A binder at this site had to satisfy two kinds of chemistry at once: helices bearing aromatic and aliphatic side chains that favor burial, and nearby acids, histidines and loop backbone that need polar partners if they lose their water. The target was the DjlA co-chaperone N-terminal domain-containing protein from Magnetospirillum, and the binder was a nanobody. All structures and outcomes here were computed by a structure prediction model, without any experimental check.

Target sequence: MTPTDLTFDQCKAIAIFAFHMMVADHKAVQAEVRRVDWLEKQLGVEGKIAPAEYFAEPDIALFPDSRSRVALLAELYQVALADGYEHPDEHALLKRLIKAFLLPSITMSALNDWAHRPADSRPPLFEAVPLH

Starting nanobody: EVQLQASGGGLVQAGGSLRLSCAASGSSWKVLPGAWYRQSPGKERELVAKSGVGTTTYADSVKGRFTISNDAAKNTVDLQMNSLKPEDTAVYYCNALLFNIVDTRKVLKDVWGQGTQVTVSS

Folding the sequences together gives this model.
């Protein structure tokens, strides 16, 4: 997935949300830190998030449309699965976002299926996940 | 070297309340979700409460009486202890992940506090 249709602020917010998920379970290890670092690099925000910005949860109003909401959730589903959650929607942060975003059940089902596929067999996100 | 400072212990009558607080030394470290343990004389250290996203774990002996929380404004992990019993007498220790950014690198440290004595008289 490329972030070409996301704003810089949206990319920063995705990385900060991923950081919050990494530290939430008390078990952050070097591999999980590297996962967040890799994500920041892929989103073009590496080195561009001030220390203080990590301490507050981003405003979900930055994600007003279905496409940006699915982009955020797709990244966070991948983080949750890498952290050992079999059901990412049971993570407290993801549960709150899913409730707030109110995406169609077909969208959420397709997203969950997409995220559970091995990384090397995933189709492009928006070919696999209907926005409506 | 960053340390956790536990405070709020003391002597209290049975039925009373205390609030323990655990803060990082130095203003640049963020205290993340943590845990409280206790050790009574002659016994091994036991988990009292552990905070996590979506799950909070309490020892059976403290359920309904103790509450663990993080206070973001104060940058602490706290343990509110209500309806205290003489059996709660122990040294209480906090444990938390501490976060900082040093030279552009994310640093996480698993740190233990020194401990604070709680004594509950009958």
């Amino acid at each position: 997935m490329t972030p070409t249709d996301l704003t810089f602020d949206q990319c920063k917010a995705i990385a900060i949300f991923a950081f919050h998920m990494m530290v939430a379970d008390h078990k952050a290890v070097q591999a999980e830190v590297r996962r967040v670092d890799w994500l920041e690099k892929q989103l073009g925000v590496e080195g561009k998030i001030a220390p203080a910005e990590y301490f507050a949860e981003p405003d979900i109003a930055l994600f007003p449309d279905s496409r940006s909401r699915v982009a955020l959730l797709a990244e966070l589903y991948q983080v949750a699965l890498a952290d050992g959650y079999e059901h990412p929607d049971e993570h407290a942060l993801l549960k709150r976002l899913i409730k707030a975003f109110l995406l169609p059940s077909i969208t959420m089902s397709a997203l969950n299926d997409w995220a559970h596929r091995p990384a090397d067999s995933r189709p492009p996100l928006f070919e696999a996940v209907p926005l409506h | 070297e960053v340390q956790l400072q536990a405070s709020g212990g003391g002597l209290v009558q049975a039925g009373g309340s205390l609030r323990l607080s655990c803060a990082a030394s130095g203003s640049s470290w963020k205290v993340l979700p943590g845990a409280w343990y206790r050790q009574s004389p002659g016994k091994e250290r036991e988990l009292v409460a552990k905070s996590g996203v979506g799950t909070t774990t309490y020892a059976d002996s403290v359920k309904g009486r103790f509450t663990i929380s993080n206070d973001a404004a104060k940058n602490t992990v706290d343990l509110q202890m209500n309806s205290l019993k003489p059996e709660d007498t122990a040294v209480y220790y906090c444990n938390a992940l501490l976060f900082n950014i040093v030279d552009t690198r994310k640093v996480l440290k698993d740190v233990w506090g020194q401990g604070t004595q709680v004594t509950v008289s009958s």

Numbering runs sequentially along each chain and follows no antibody scheme. Every mutation was made in the nanobody and compared with the baseline, the best design up to that point.

## K106G in CDR3

The nanobody's Lys106 lay against the target's Val33 and Tyr54 and formed salt bridges with its Asp37 and Glu40. Replacing it with glycine gave a mutant that ranked far worse, so the starting design remained the baseline.

The model could no longer place the nanobody with confidence. Lysine offers both a hydrocarbon stem and a charged tip, which probably suited a spot where nonpolar and acidic groups meet. Glycine removed both and also loosened the backbone, so the loss could not be assigned to charge alone.

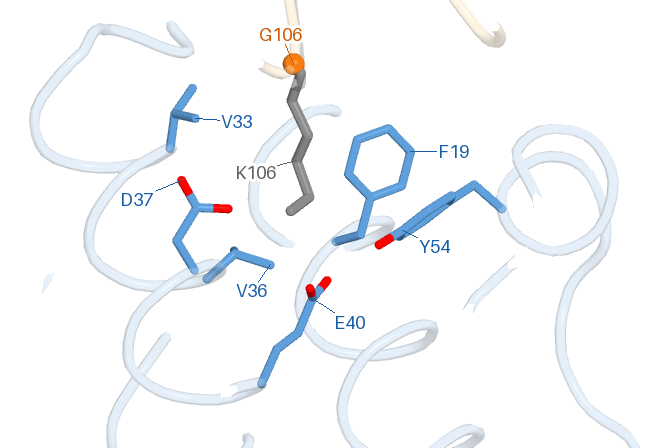
K106G laid onto the earlier design's pose, with the old side chain gray, the new residue orange and the target's Phe19, Val33, Val36, Asp37, Glu40 and Tyr54 blue. These views use one predicted model apiece and draw its polar contacts as dashes; only those that persist from model to model count as bonds in the text.

## P33T in CDR1

Pro33 of the nanobody only grazed the target's Val23, Ala24 and His26. With threonine there, the design scored above the baseline and took its place.

Thr33 rested against the target's His26 and hydrogen-bonded to it, as did the nanobody's Asn95. Leu32 and Val53 of the nanobody reached the target's Phe19 and His20, respectively, although its Leu97 lost the target's His26 and its Ile101 lost the target's Pro51 and Tyr54. A compact side chain with a hydroxyl seemed to give the histidine a partner that proline could not supply.

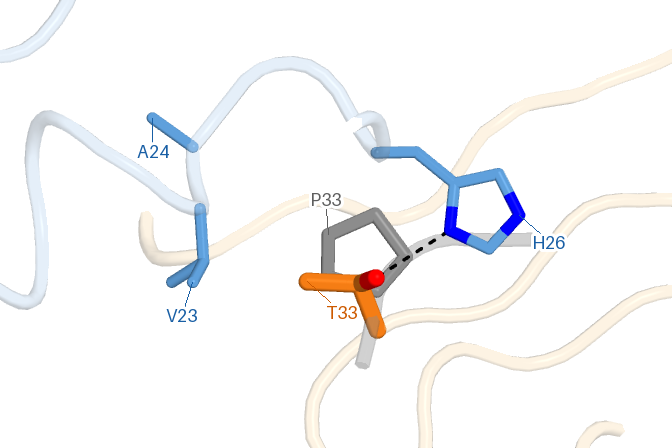
P33T beside the target's Val23, Ala24 and His26.

## L32M in CDR1

Next door, the nanobody's Leu32 sat on the target's Phe19, Val23 and Phe55. The methionine mutant ranked better, and L32M joined P33T in the baseline.

Met32 touched the same residues, so the contacts did not explain the gain. An unbranched, flexible side chain may have settled more easily against the aromatic rings.

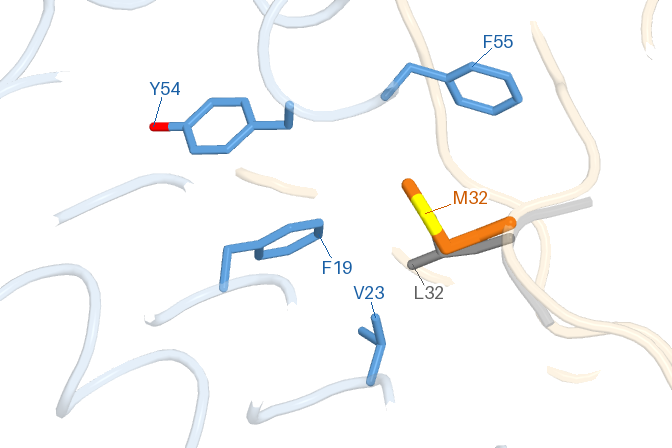
L32M with the target's Phe19, Val23, Tyr54 and Phe55.

## G34P in CDR1

The nanobody's Gly34, in marginal contact with the target's His26, was changed to proline. The ranking was essentially unchanged, and glycine was kept.

Pro34 made no consistent contact with the target. Around it, the target's His26 gained hydrogen bonds with the nanobody's Asp110 and Thr33 backbone, plus contact with Leu97, while losing the nanobody's Ala35. Met32 and Phe99 of the nanobody also let go of the target's Phe19 and Pro51, respectively. These gains and losses may simply have cancelled.

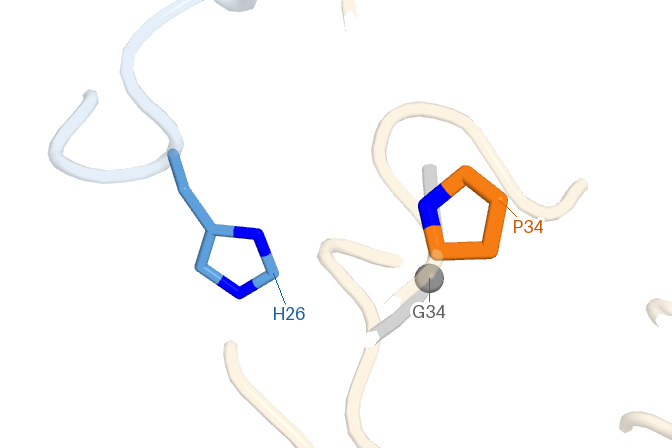
G34P near the target's His26.

## G34L in CDR1

The same glycine, at the fringe of the target's His26, was then replaced by leucine. This mutant scored below the baseline and was dropped.

Despite its size, Leu34 still only brushed the histidine. The nanobody's Ala35 and Phe99 lost the target's His26 and Pro51, while its Ile101 and Leu108 picked up the target's Pro51 and Met22. Since proline had been tolerated, glycine was not indispensable; more likely, the larger side chain disturbed its surroundings without adding useful interface.

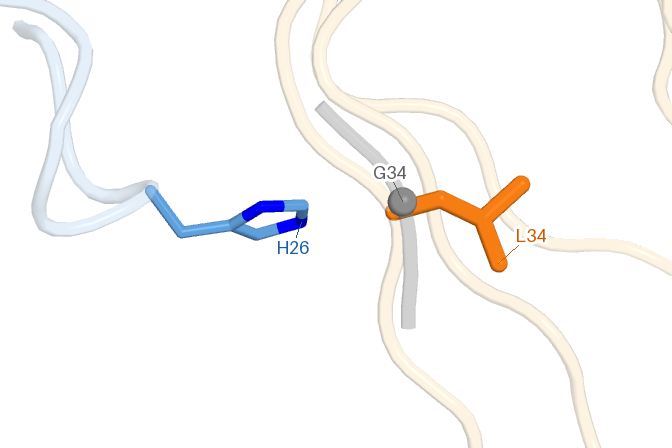
G34L near the target's His26.

## K30Y in CDR1

Lys30 of the nanobody leaned on the target's Phe55. Tyrosine in its place ranked far worse, leaving the baseline as it was.

No reliable binding pose emerged. Pairing one aromatic ring with another can look attractive, but a rigid ring may not have fitted where the flexible lysine stem lay. The lost charge could also have mattered, and without a pose the cause stayed open.

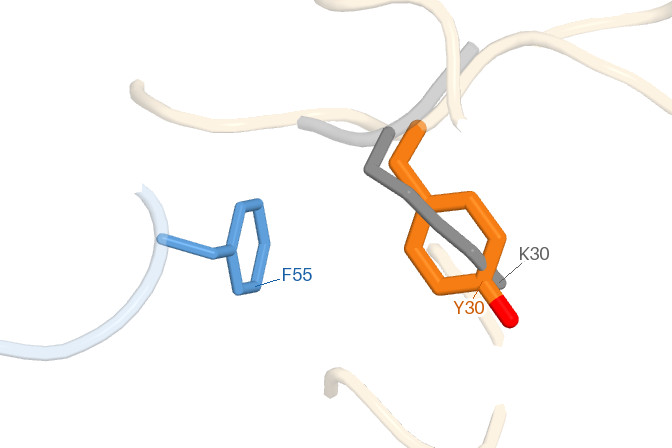
K30Y laid onto the earlier design's pose, next to the target's Phe55.

## L108I in CDR3

In the baseline, the nanobody's Leu108 contacted the target's Phe19. Its isomer isoleucine scored lower and was not carried forward.

Ile108 still met the target's Phe19, and the nanobody's Leu97 gained contact with the target's His26, so no missing contact accounted for the decline. Branching closer to the backbone may have given a poorer fit on this nonpolar surface.

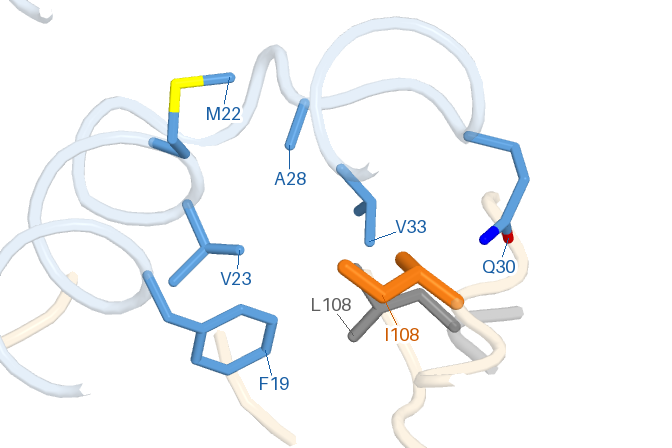
L108I among the target's Phe19, Met22, Val23, Ala28, Gln30 and Val33.

## K50L in CDR2

The nanobody's Lys50, lying against the target's His26, was exchanged for leucine. The mutant scored level with the baseline, which kept its lysine.

Leu50 made the same contact with the histidine. At this stage the position apparently contributed through its hydrocarbon portion, with little need for a positive charge.

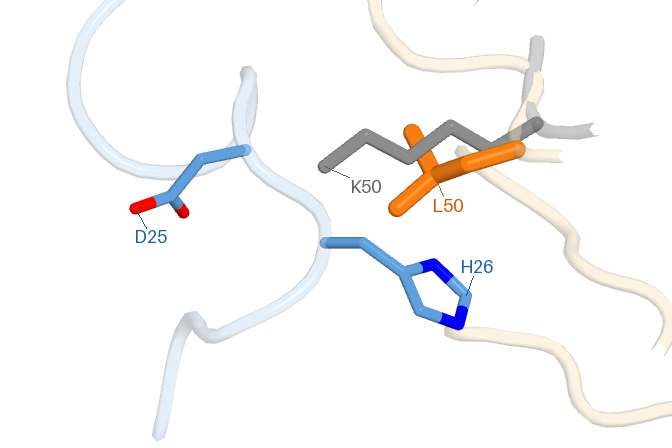
K50L beside the target's Asp25 and His26.

## L108K in CDR3

Leu108, the nanobody residue resting on the target's Phe19, was next changed to lysine. The design ranked far below the baseline, and leucine stayed.

The prediction failed to settle on a trustworthy complex. A charge facing phenylalanine and aliphatic side chains would probably give up water without finding a partner. Together with the milder loss for isoleucine, this suggested a position sensitive to both polarity and shape.

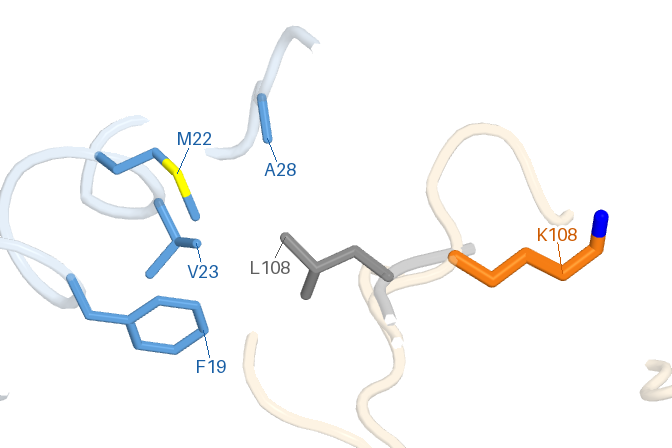
L108K laid onto the earlier design's pose, with the target's Phe19, Met22, Val23 and Ala28.

## G52N in CDR2

Gly52 of the nanobody made only glancing contact with the target's Ala24. Asparagine ranked better, and the baseline became L32M/P33T/G52N.

Asn52 hydrogen-bonded to the backbone of the target's Ala24. The nanobody's Val53 gained the target's Ala56 and Glu57, and its Met32 gained the target's Tyr54, while its Thr33 and Ala35 stopped pressing against the target's His26. A short amide is well suited to exposed backbone near the end of a helix, and this bond plausibly helped seat CDR2.

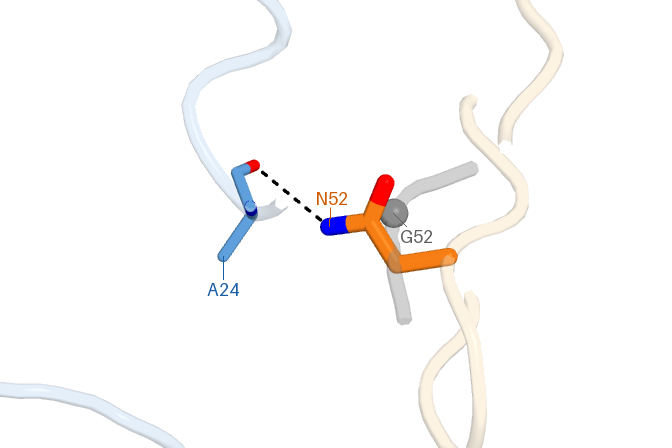
G52N next to the target's Ala24.

## T33W in CDR1

By now the nanobody's Thr33 touched the target's Val23 and retained its hydrogen bond to His26. The tryptophan mutant scored far below the baseline and was discarded.

Trp33 contacted both target residues and hydrogen-bonded to the Val23 backbone, but the bond to His26 was gone. The nanobody's Met32 lost the target's Val23 and Tyr54, and its Val53 lost the target's Ala56. The large indole probably made its own contacts at the expense of its neighbors.

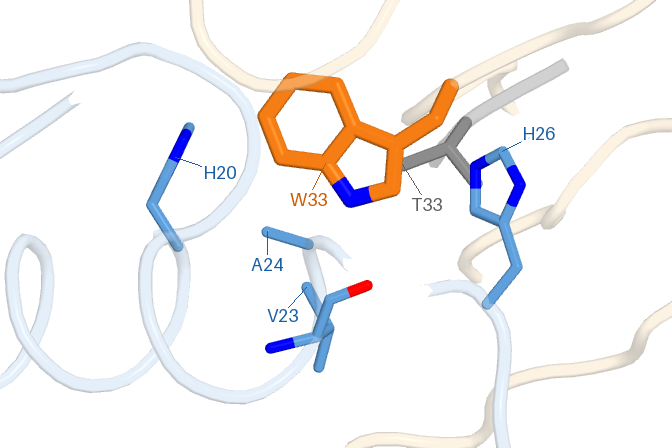
T33W with the target's His20, Val23, Ala24 and His26.

## F99I in CDR3

The nanobody's Phe99 spanned the target's Phe19, Pro51, Tyr54 and Phe55. Isoleucine there ranked far worse, so phenylalanine was retained.

Ile99 reached only Phe19 and Phe55 on the target. The nanobody's Ile101, Lys106 and Leu108 also lost the target's Phe55, Val36 and Val23, respectively. Hydrophobicity alone seemed insufficient: the broad ring probably both filled the aromatic cluster and held the rest of CDR3 in position.

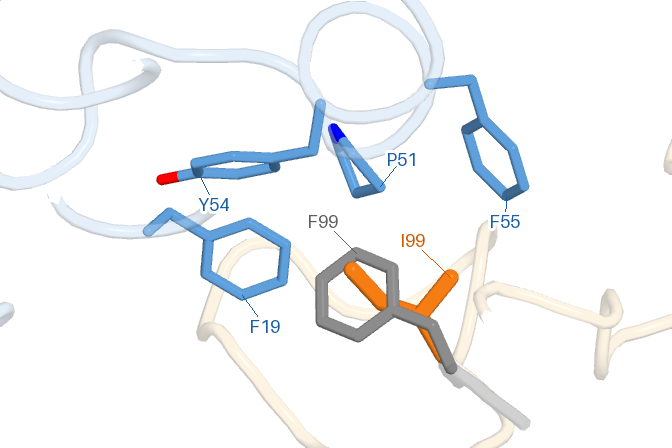
F99I facing the target's Phe19, Pro51, Tyr54 and Phe55.

## M32L in CDR1

Met32 of the nanobody, now contacting the target's Phe19, Val23, Tyr54 and Phe55, was returned to leucine. The two designs ranked roughly alike, and methionine stayed in the baseline.

Leu32 kept these contacts except Tyr54, and the nanobody's Thr33 slipped off the target's Val23. Methionine's earlier advantage did not recur with Asn52 present, suggesting that it was modest or depended on context.

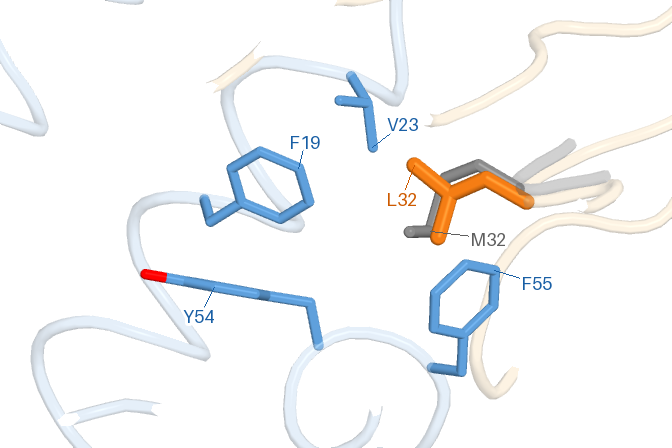
M32L with the target's Phe19, Val23, Tyr54 and Phe55.

## W29F in CDR1

The nanobody's Trp29 had no persistent contact with the target. Changing it to phenylalanine made no appreciable difference to the ranking, and the mutation was not adopted.

Phe29 likewise stayed clear of the target, consistent with a position outside the interface where either ring would serve.

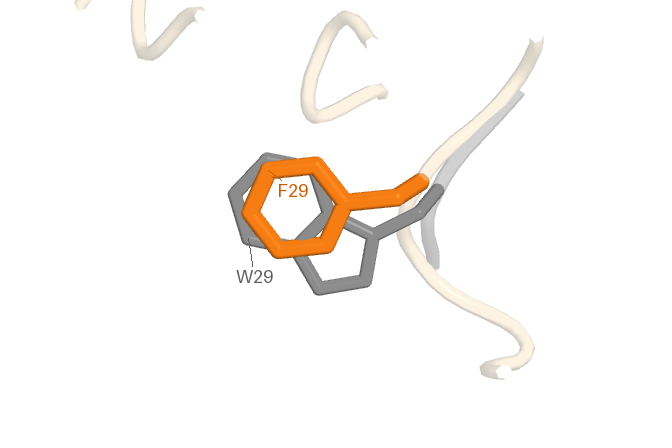
W29F, with no target residue close enough to be drawn.

## T33F in CDR1

Thr33, the nanobody residue touching the target's Val23 and hydrogen-bonded to its His26, was replaced by phenylalanine. This mutant scored far below the baseline, so threonine remained.

Phe33 lay against the target's Val23, Ala24 and His26 but made no hydrogen bond. The nanobody's Met32 gained the target's His20 while losing Tyr54 and Phe55, and its Val53 again lost the target's Ala56. Both aromatic residues had thus given up the bond to histidine and shifted nearby contacts, pointing to a need for something small and polar.

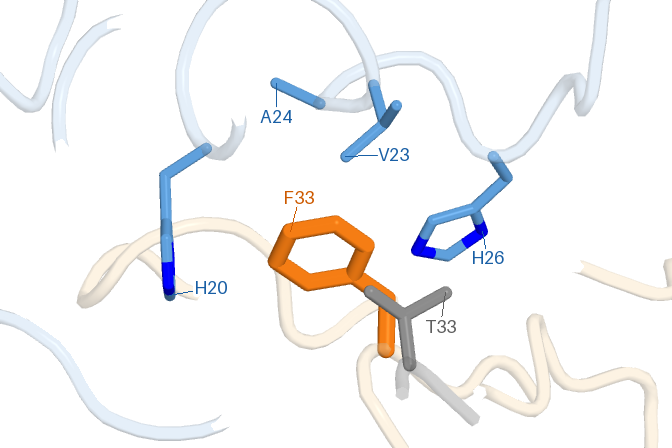
T33F with the target's His20, Val23, Ala24 and His26.

## What the target asked of a binder

The best design overall was L32M/P33T/G52N, which ranked far better than the start and had a confidently predicted interface.

Final nanobody: EVQLQASGGGLVQAGGSLRLSCAASGSSWKVMTGAWYRQSPGKERELVAKSNVGTTTYADSVKGRFTISNDAAKNTVDLQMNSLKPEDTAVYYCNALLFNIVDTRKVLKDVWGQGTQVTVSS

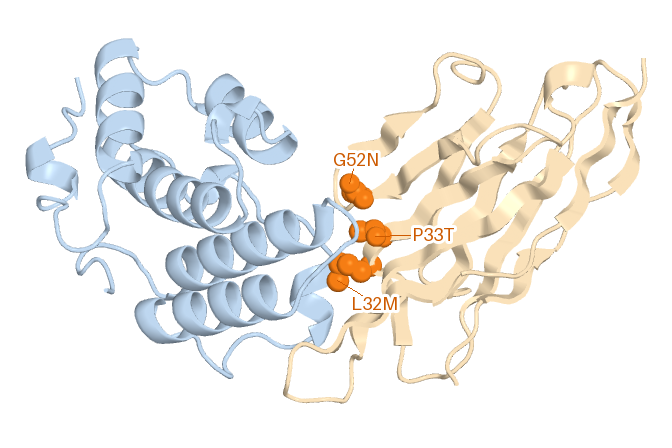
The whole final complex, with the target pale blue, the nanobody pale orange and the side chains that differ from the start as orange spheres.

The predictions favored a closely fitted hydrophobic center over the target's Phe19, Val23, Pro51, Tyr54 and Phe55. On the nanobody, that meant an aromatic ring at 99, leucine at 108, and methionine or leucine at 32. Lysine was preferred at 30, beside the target's Phe55, and at 106, where it paired with the target's Asp37 and Glu40. Along the polar edge, the model favored small hydrogen-bonding side chains: the nanobody's Thr33 for the target's His26, and its Asn52 for the target's Ala24 backbone.

Nanobody positions 29 and 50 tolerated the substitutions tried. The predictions argued against aromatic bulk at 30 or 33, leucine at 34, isoleucine at 99 or 108, a charge at 108, and removing the side chain at 106.